Small helical binder on a basic, greasy patch of octanoyltransferase

The target is octanoyltransferase from Burkholderiales, an enzyme that transfers octanoyl groups onto carrier proteins. The site combines two kinds of surface. Target residues L89, L94, F95, V96, V100 and I151 offer nonpolar area, while R90, K97, K150 and K153 surround it with positive charge. E98 and D68 add isolated negative charges, and the loop at G93 and L94 exposes backbone polar groups. A binder must therefore cover greasy surface without leaving charges unanswered.

Target sequence: MSILVRHLGLVDYETTYQAMRDFTQGRDSNTPDEIWVLEHPPVFTLGLAGDPSNLHDPSSHIPLVQVDRGGEITYHGPGQIVVYLLLDLRRLGLFVKELVSRIEQSLIDTLTDFAIQAERHPGAPGIYIAQNSAVALEYRGTKIAALGLKISKGCSYHGLALNVATDLGAFARIHPCGYEGLRTIDMQTLGIKDNKGTISQTLIGHLQKQLISI

The starting design is a 74-residue minibinder that meets this site with its second and third helices. On helix 2, binder R34 pairs with target E98 and hydrogen-bonds to the backbone of G93, Y35 and Q38 lie against F95, and D37 and Y41 contact K97. On helix 3, binder D65 and E72 form salt bridges with target R90, D58 does so with K150, and I62 and L66 cover nonpolar surface.

Starting binder sequence: STLEEIRLERYRAGVLAYANAVRKVFIEEGAQQRYLDQIEYLIGLLKKIDPSSEEFQDEIFILEDLVARYKESQ

Backbone model:
């Protein structure tokens, strides 16, 4: 059974969040897996491990939405590719740990195709600029992609977010009290000029390769 | 509320005892590394997640599925 890829464009966060939960609650063993590729208008999301005091946004123009994914607080906005992974893990023959690892590898392989060396950090979900990267020292160790999943009855939802050309200022508002260093980066700041559609297609190709065992 | 907190932490302790017993069986029977990695991941989550939550029940489901898949692989 193949994985259906849906390109949703720029879509409302809360509507899409509810659609993921409805899909996951209504699916059965005959329901094809889906990958949703999209962007959101500006939104902060607070995961189950999140501390709302880490958001330093005095304007309140960007909503904060409590969600049921793992992880802490993050930001979504135009110029960030969001990919939601609606997968039946047992049917794919995958454990949750393996799914996470394959998503991480898809991101690393995508970034490599755009000449960005990226790596995992044990215990910290997401993908980070590698310490051995040729980029300026200030960019090494910064986060370029976020990962957060929810598993309900053996089926996943939520997924990943890849920073292509996003509002790094919004990300700068998320930090522990007293932290002021650069924490988040995007591909544009690293000099990537390729369009988002090309990057998105590359990422989807790597995801399909990692998720379809042969 | 304090009594409910005690009941929930006893519940968590029981689930963790089961998960640790599964891990011990995987080690003793020489399970493939993928099973060991998964059980360690689940134990880590079960220590942190609110035991009254839907998420905690989802992790119990995943644990039971892991055991079932292990039995089928034998």
């Amino acid at each position: 059974m193949s994985i259906l890829v849906r390109h949703l464009g720029l879509v409302d966060y809360e509507t899409t969040y509810q659609a993921m939960r409805d899909f996951t609650q209504g699916r059965d063993s005959n329901t094809p897996d889906e990958i949703w590729v999209l962007e959101h208008p500006p939104v902060f999301t607070l995961g189950l491990a999140g501390d709302p005091s880490n958001l330093h946004d005095p304007s309140s123009h960007i909503p904060l939405v409590q969600v049921d994914r793992g992880g802490e607080i993050t930001y979504h906005g135009p110029g960030q590719i969001v990919v939601y992974l609606l997968l039946d893990l047992r049917r794919l023959g995958l454990f949750v740990k393996e799914l996470v690892s394959r998503i991480e590898q898809s991101l690393i392989d995508t970034l490599t195709d755009f000449a960005i060396q990226a790596e995992r950090h044990p215990g910290a979900p997401g993908i980070y600029i590698a310490q051995n990267s040729a980029v300026a020292l200030e960019y090494r160790g910064t986060k370029i992609a976020a990962l957060g999943l929810k598993i309900s009855k053996g089926c996943s939802y939520h997924g990943l977010a890849l920073n292509v050309a996003t509002d790094l200022g919004a990300f700068a508002r998320i930090h522990p009290c007293g932290y002021e260093g650069l924490r988040t980066i995007d591909m544009q700041t690293l000099g990537i000029k390729d369009n988002k559609g090309t990057i998105s297609q590359t990422l989807i190709g790597h995801l399909q390769k990692q998720l379809i065992s042969i | 509320s304090t009594l409910e907190e005690i009941r929930l932490e006893r519940y968590r302790a029981g689930v963790l005892a089961y998960a640790n017993a599964v891990r011990k069986v995987f080690i003793e029977e020489g399970a493939q590394q993928r099973y060991l990695d998964q059980i360690e991941y689940l134990i880590g989550l079960l220590k942190k997640i609110d035991p009254s939550s839907e998420e905690f029940q989802d992790e119990i489901f995943i644990l039971e599925d892991l055991v079932a898949r292990y039995k089928e692989s034998q």

Both the structures and the binding effects described here are computed; however plausible, they have not been measured.

1. The first mutant carries D37E on helix 2 of the binder. In the starting design, D37 packs against target K97. The mutation keeps the negative charge and lengthens the side chain. It is predicted to be strongly harmful, and the starting design remains the incumbent. No reliable placement emerges for E37, so its new contacts cannot be read. A plausible inference is that the longer acid fits poorly beside K97, since charge alone is unchanged.

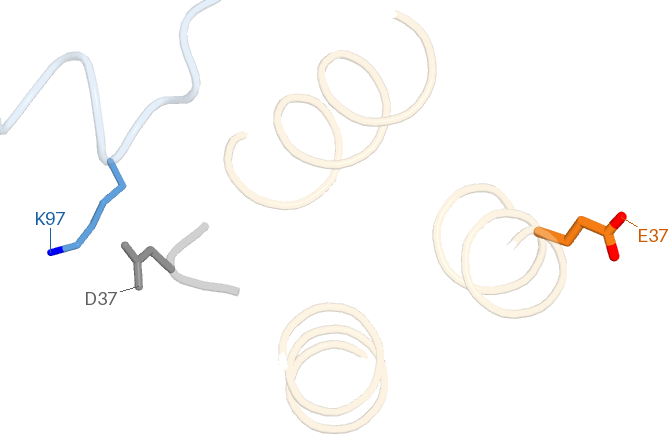
Close-up of D37E, with the old side chain in gray, the new one in orange and target residue K97 in blue, the mutant laid onto the earlier design's pose. Each close-up shows one of several predicted models, with close polar atoms joined by dashes; the text counts only contacts that most of the models share.

2. The next mutant, R69F, changes a helix 3 residue of the binder. R69 packs on target R90 and F95 and hydrogen-bonds to the backbone of L94, although its positive charge sits close to the like charge of R90. The mutant is expected to be a weaker binder, and the incumbent stands. F69 still packs on F95 but loses the other contacts. Elsewhere, binder D37 gains a salt bridge with K97, while Q38 loses its backbone hydrogen bond at K97, Y41 its packing on K97, and D58 its salt bridge with K150. Phenylalanine probably falls short because its nonpolar ring cannot replace the polar contact with L94.

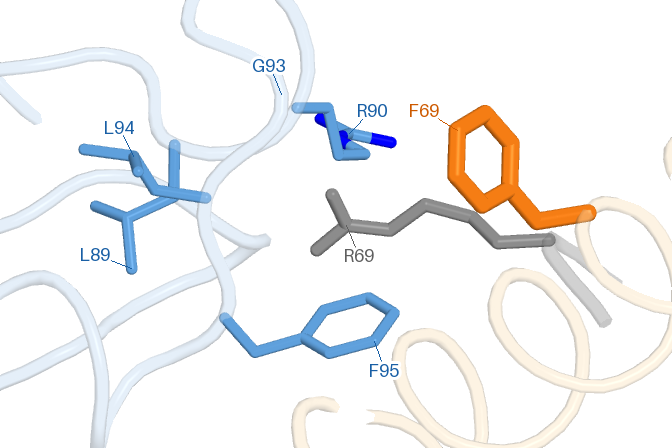
Close-up of R69F with target residues L89, R90, G93, L94 and F95.

3. Here E40D shortens an acidic side chain on helix 2 of the binder. E40 has no steady contact with the target. The mutation is predicted to be essentially harmless, with no clear gain, and it is not carried forward. D40 also makes no steady target contact. The likely reason is simple: the charge is preserved at a position that does not take part in the interface.

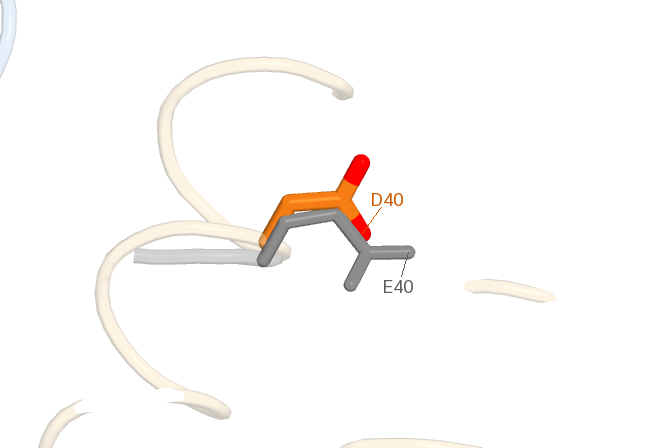
Close-up of E40D, where no target residue is close enough to be drawn.

4. R69Y returns to binder position 69, where the incumbent's arginine still touches R90 and F95 and hydrogen-bonds to the backbone of L94. Tyrosine offers an aromatic ring with a polar hydroxyl. This mutant, too, is predicted to bind less well, and the incumbent does not change. Y69 packs on F95 alone. The wider changes match those seen with phenylalanine: D37 gains a salt bridge with K97, but Q38, Y41 and D58 lose the same contacts as before. The hydroxyl apparently does not make up for the lost arginine contacts.

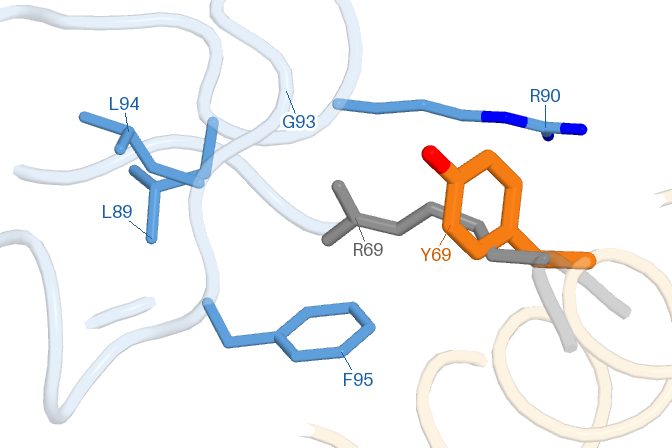
Close-up of R69Y with target residues L89, R90, G93, L94 and F95.

5. The mutation I62Y places a large aromatic side chain on helix 3 of the binder. I62 packs against target V96 and I151, two nonpolar residues. The mutation is predicted to be harmful, and isoleucine stays in the incumbent. The model does not settle on a dependable position for Y62, so no replacement contacts can be claimed. Tyrosine's greater size and polar hydroxyl may suit this nonpolar spot less well than compact isoleucine.

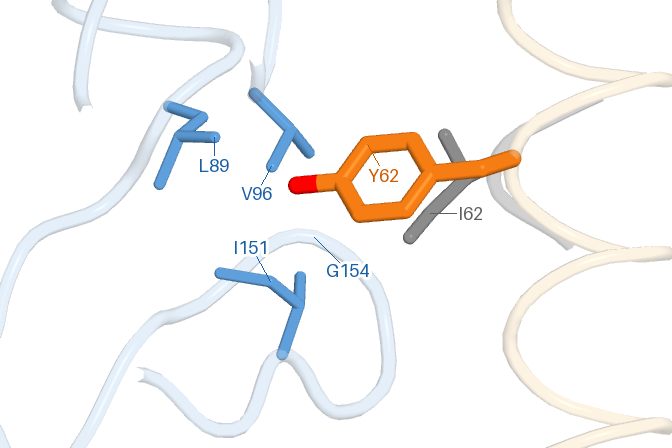
Close-up of I62Y with target residues L89, V96, I151 and G154.

6. F61E swaps a nonpolar ring for a negative charge on helix 3 of the binder. F61 packs on target K153 and G154. The mutant is expected to be a stronger binder, by a clear margin, so F61E is kept and this design becomes the incumbent. E61 itself makes only light contact with I151 and K153. Elsewhere, binder D58 now packs on K150, whereas Y41 no longer packs on V96. An acid plausibly suits the positive charge of nearby K150 and K153 better than a nonpolar ring does, though no salt bridge from E61 appears.

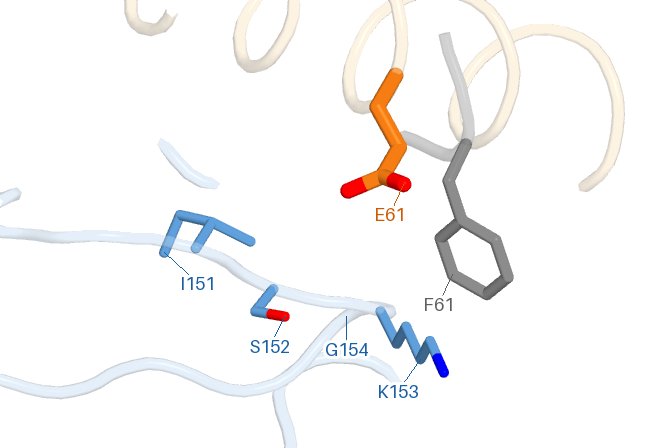
Close-up of F61E with target residues I151, S152, K153 and G154.

7. D37E is now tried again, this time in the incumbent that carries E61. Binder D37 still packs on target K97. The longer acid is once more predicted to be strongly harmful, and D37 is retained. As before, E37 has no placement that can be trusted. Because the charge is the same, the extra length remains the likeliest problem, and the altered background does not relieve it.

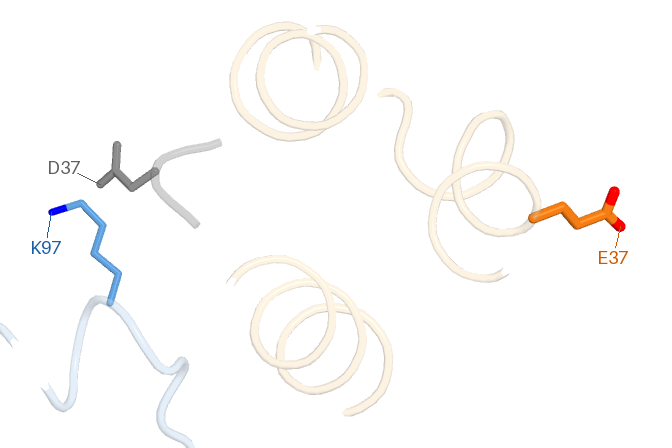
Close-up of D37E in the newer background with target residue K97, the mutant laid onto the earlier design's pose.

8. With I39V, a helix 2 residue of the binder loses a little nonpolar bulk. I39 makes no steady contact with the target. Even so, the mutant is expected to be a much weaker binder, and the incumbent is unchanged. V39 cannot be placed with confidence. The contacts do not explain so large an effect. The smaller side chain might disturb packing within the binder, but that is only a guess.

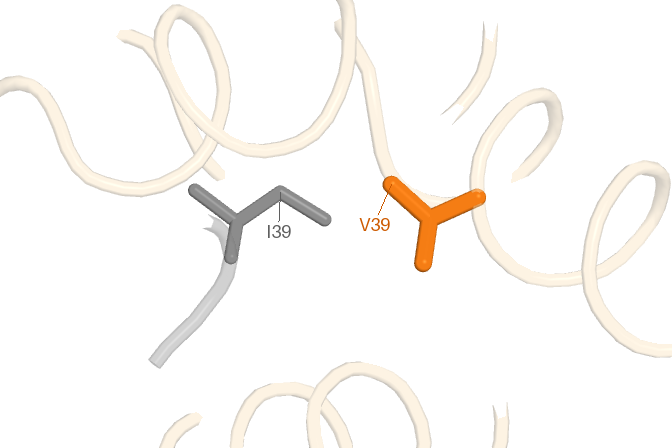
Close-up of I39V, where no target residue is close enough to be drawn, the mutant laid onto the earlier design's pose.

9. R34L removes a positive charge from helix 2 of the binder. R34 forms a salt bridge with target E98, packs on F95 and E98, and hydrogen-bonds to the backbone of G93. The mutation is predicted to be severely harmful, so arginine remains. The position of L34 is too uncertain for its contacts to be read. Leucine is nonpolar and uncharged, so it can neither pair with E98 nor replace the hydrogen bond at G93, which probably accounts for much of the loss.

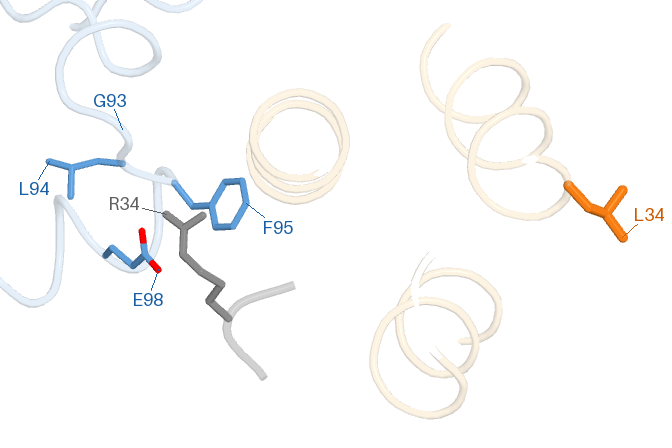
Close-up of R34L with target residues G93, L94, F95 and E98, the mutant laid onto the earlier design's pose.

10. In Y41W, one aromatic residue on helix 2 of the binder replaces another. In the current incumbent, Y41 packs on target K97. The larger ring is predicted to be strongly harmful, and tyrosine is kept. The model leaves W41 without a credible pose. Since aromatic character is conserved, the added bulk is a reasonable suspect, though the missing pose prevents a firmer explanation.

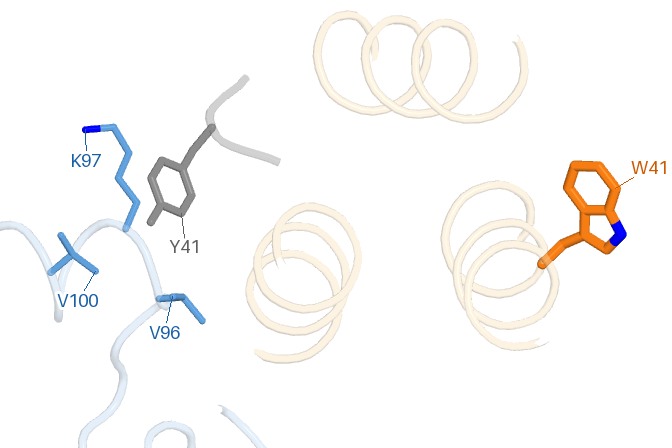
Close-up of Y41W with target residues V96, K97 and V100, the mutant laid onto the earlier design's pose.

11. R69Y now reappears in the E61 background. Binder R69 has the same contacts as at the start: packing on R90 and F95, and a hydrogen bond to the backbone of L94. The mutant is again expected to be a weaker binder, and it is set aside. Y69 keeps only the packing on F95. Around it, Q38 gains a hydrogen bond to the backbone of V96, Y41 packs on V96, and E61 forms a salt bridge with R90. Against these gains, D37 loses K97, D58 loses K150, and E72 loses its salt bridge with R90. The absent polar contact at L94 again offers a likely reason.

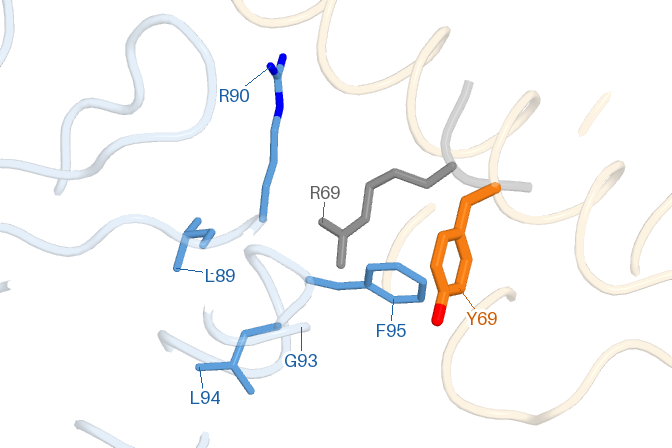
Close-up of R69Y in the newer background with target residues L89, R90, G93, L94 and F95.

12. E59N replaces an acid on helix 3 of the binder with a neutral polar residue. E59 has no steady target contact. The mutation is predicted to be greatly helpful, so it is kept, and the mutant carrying both E61 and N59 becomes the incumbent. N59 has no steady target contact either. Removing a negative charge is the obvious chemical change, but the contacts do not show why it should matter so much.

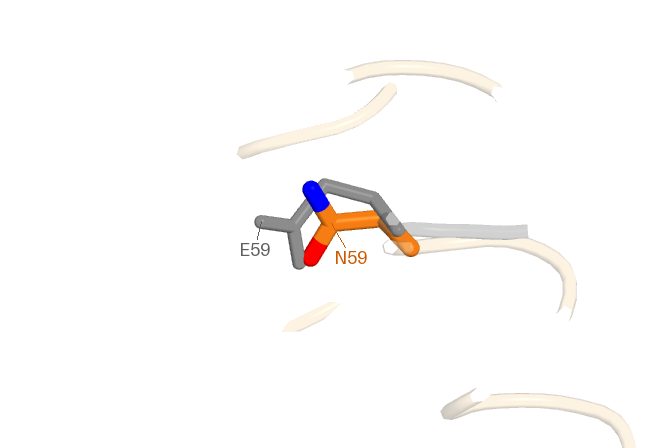
Close-up of E59N, where no target residue is close enough to be drawn.

13. The mutant R69Q tests a neutral, polar side chain at the same helix 3 position. The arginine it replaces packs on target R90 and F95 and hydrogen-bonds to the backbone of L94. Glutamine is predicted to be strongly harmful, and R69 stays. Q69 packs on R90 but no longer reaches F95 or the backbone of L94. Binder D58 also loses its packing on K150, and E72 its salt bridge with R90. Glutamine is polar but shorter than arginine, so reach may be part of what is missing.

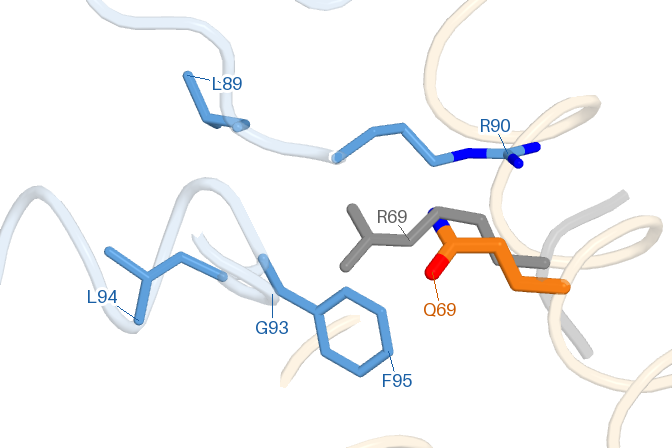
Close-up of R69Q with target residues L89, R90, G93, L94 and F95.

14. E72L takes a negative charge off helix 3 of the binder. E72 forms a salt bridge with target R90. The mutant is expected to bind less strongly, and the incumbent is retained. L72 has no steady contact with the target. The inference is direct: leucine has no charge with which to answer R90.

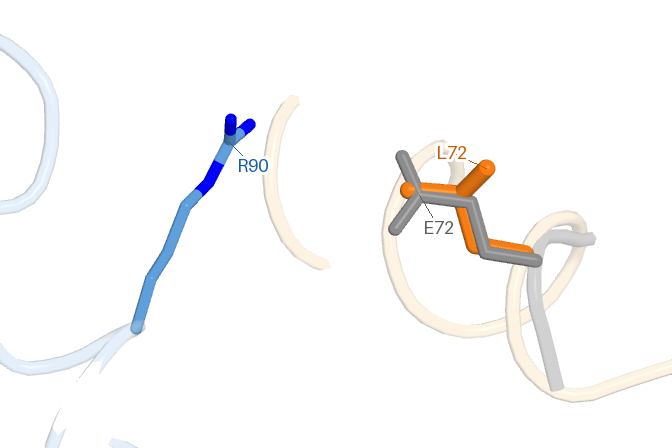
Close-up of E72L with target residue R90.

15. Y18F removes a hydroxyl from helix 1 of the binder. Y18 makes no steady contact with the target. The mutation is predicted to be harmless, with no meaningful difference, and it is not adopted. F18 is equally free of steady target contacts. Losing one polar group away from the interface seems to cost little here.

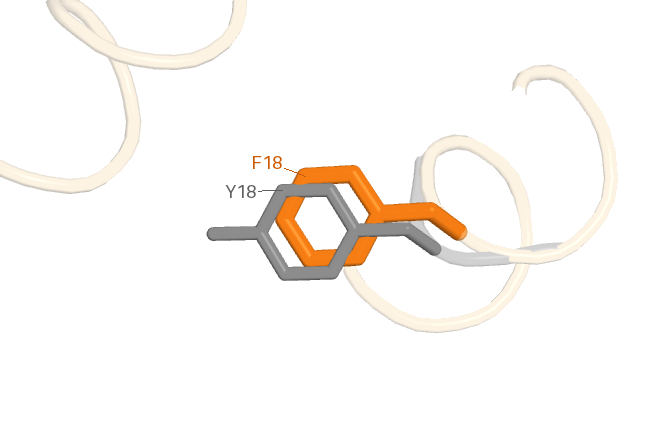
Close-up of Y18F, where no target residue is close enough to be drawn.

16. D65E lengthens another acidic side chain on helix 3 of the binder. D65 forms a salt bridge with target R90. The mutation is predicted to be harmful, and aspartate remains. E65 makes no steady target contact, and the binder adopts a different pose. The charge is conserved, so the added length may be what disfavors the original arrangement, though the shifted pose makes the cause hard to isolate.

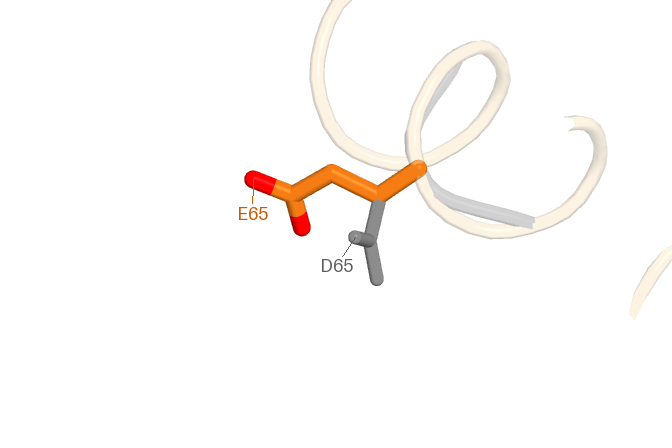
Close-up of D65E, where no target residue is close enough to be drawn, the old binder laid onto the new pose.

The overall best is the mutant from paragraph 12, which combines F61E and E59N. It is expected to be a much stronger binder than the starting design, and its modelled interface is confident.

Final binder sequence: STLEEIRLERYRAGVLAYANAVRKVFIEEGAQQRYLDQIEYLIGLLKKIDPSSEEFQDNIEILEDLVARYKESQ

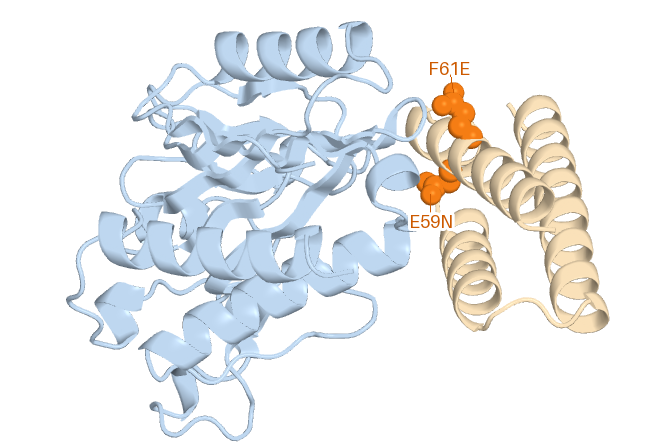
The whole final complex, with the target in pale blue, the binder in pale orange and the side chains that differ from the start as orange spheres.

What this target wants from a binder, as far as the predictions show, is nonpolar cover with well-placed charges around it. On helix 2, they favor arginine at position 34, where it answers E98 and reaches the G93 backbone; aspartate rather than glutamate at 37, beside K97; and tyrosine rather than tryptophan at 41. On helix 3, they favor compact, nonpolar isoleucine at 62, against V96 and I151.

R90 is best met by acids from the binder: aspartate at 65 and glutamate at 72. Position 69 favors arginine despite its closeness to R90. Phenylalanine, tyrosine and glutamine all lose the hydrogen bond to the L94 backbone, and all are predicted to be weaker, although other contacts shift as well. Near K150 and K153, an acid at 61 is preferred to phenylalanine.

The predictions advise against lengthening the aspartates at 37 and 65, enlarging the side chains at 41 and 62, or replacing charged residues that have partners with nonpolar ones. Residues without target contacts also deserve care: changes at 18 and 40 are predicted to be harmless, I39V strongly harmful and E59N greatly helpful, and the contacts explain neither of the last two.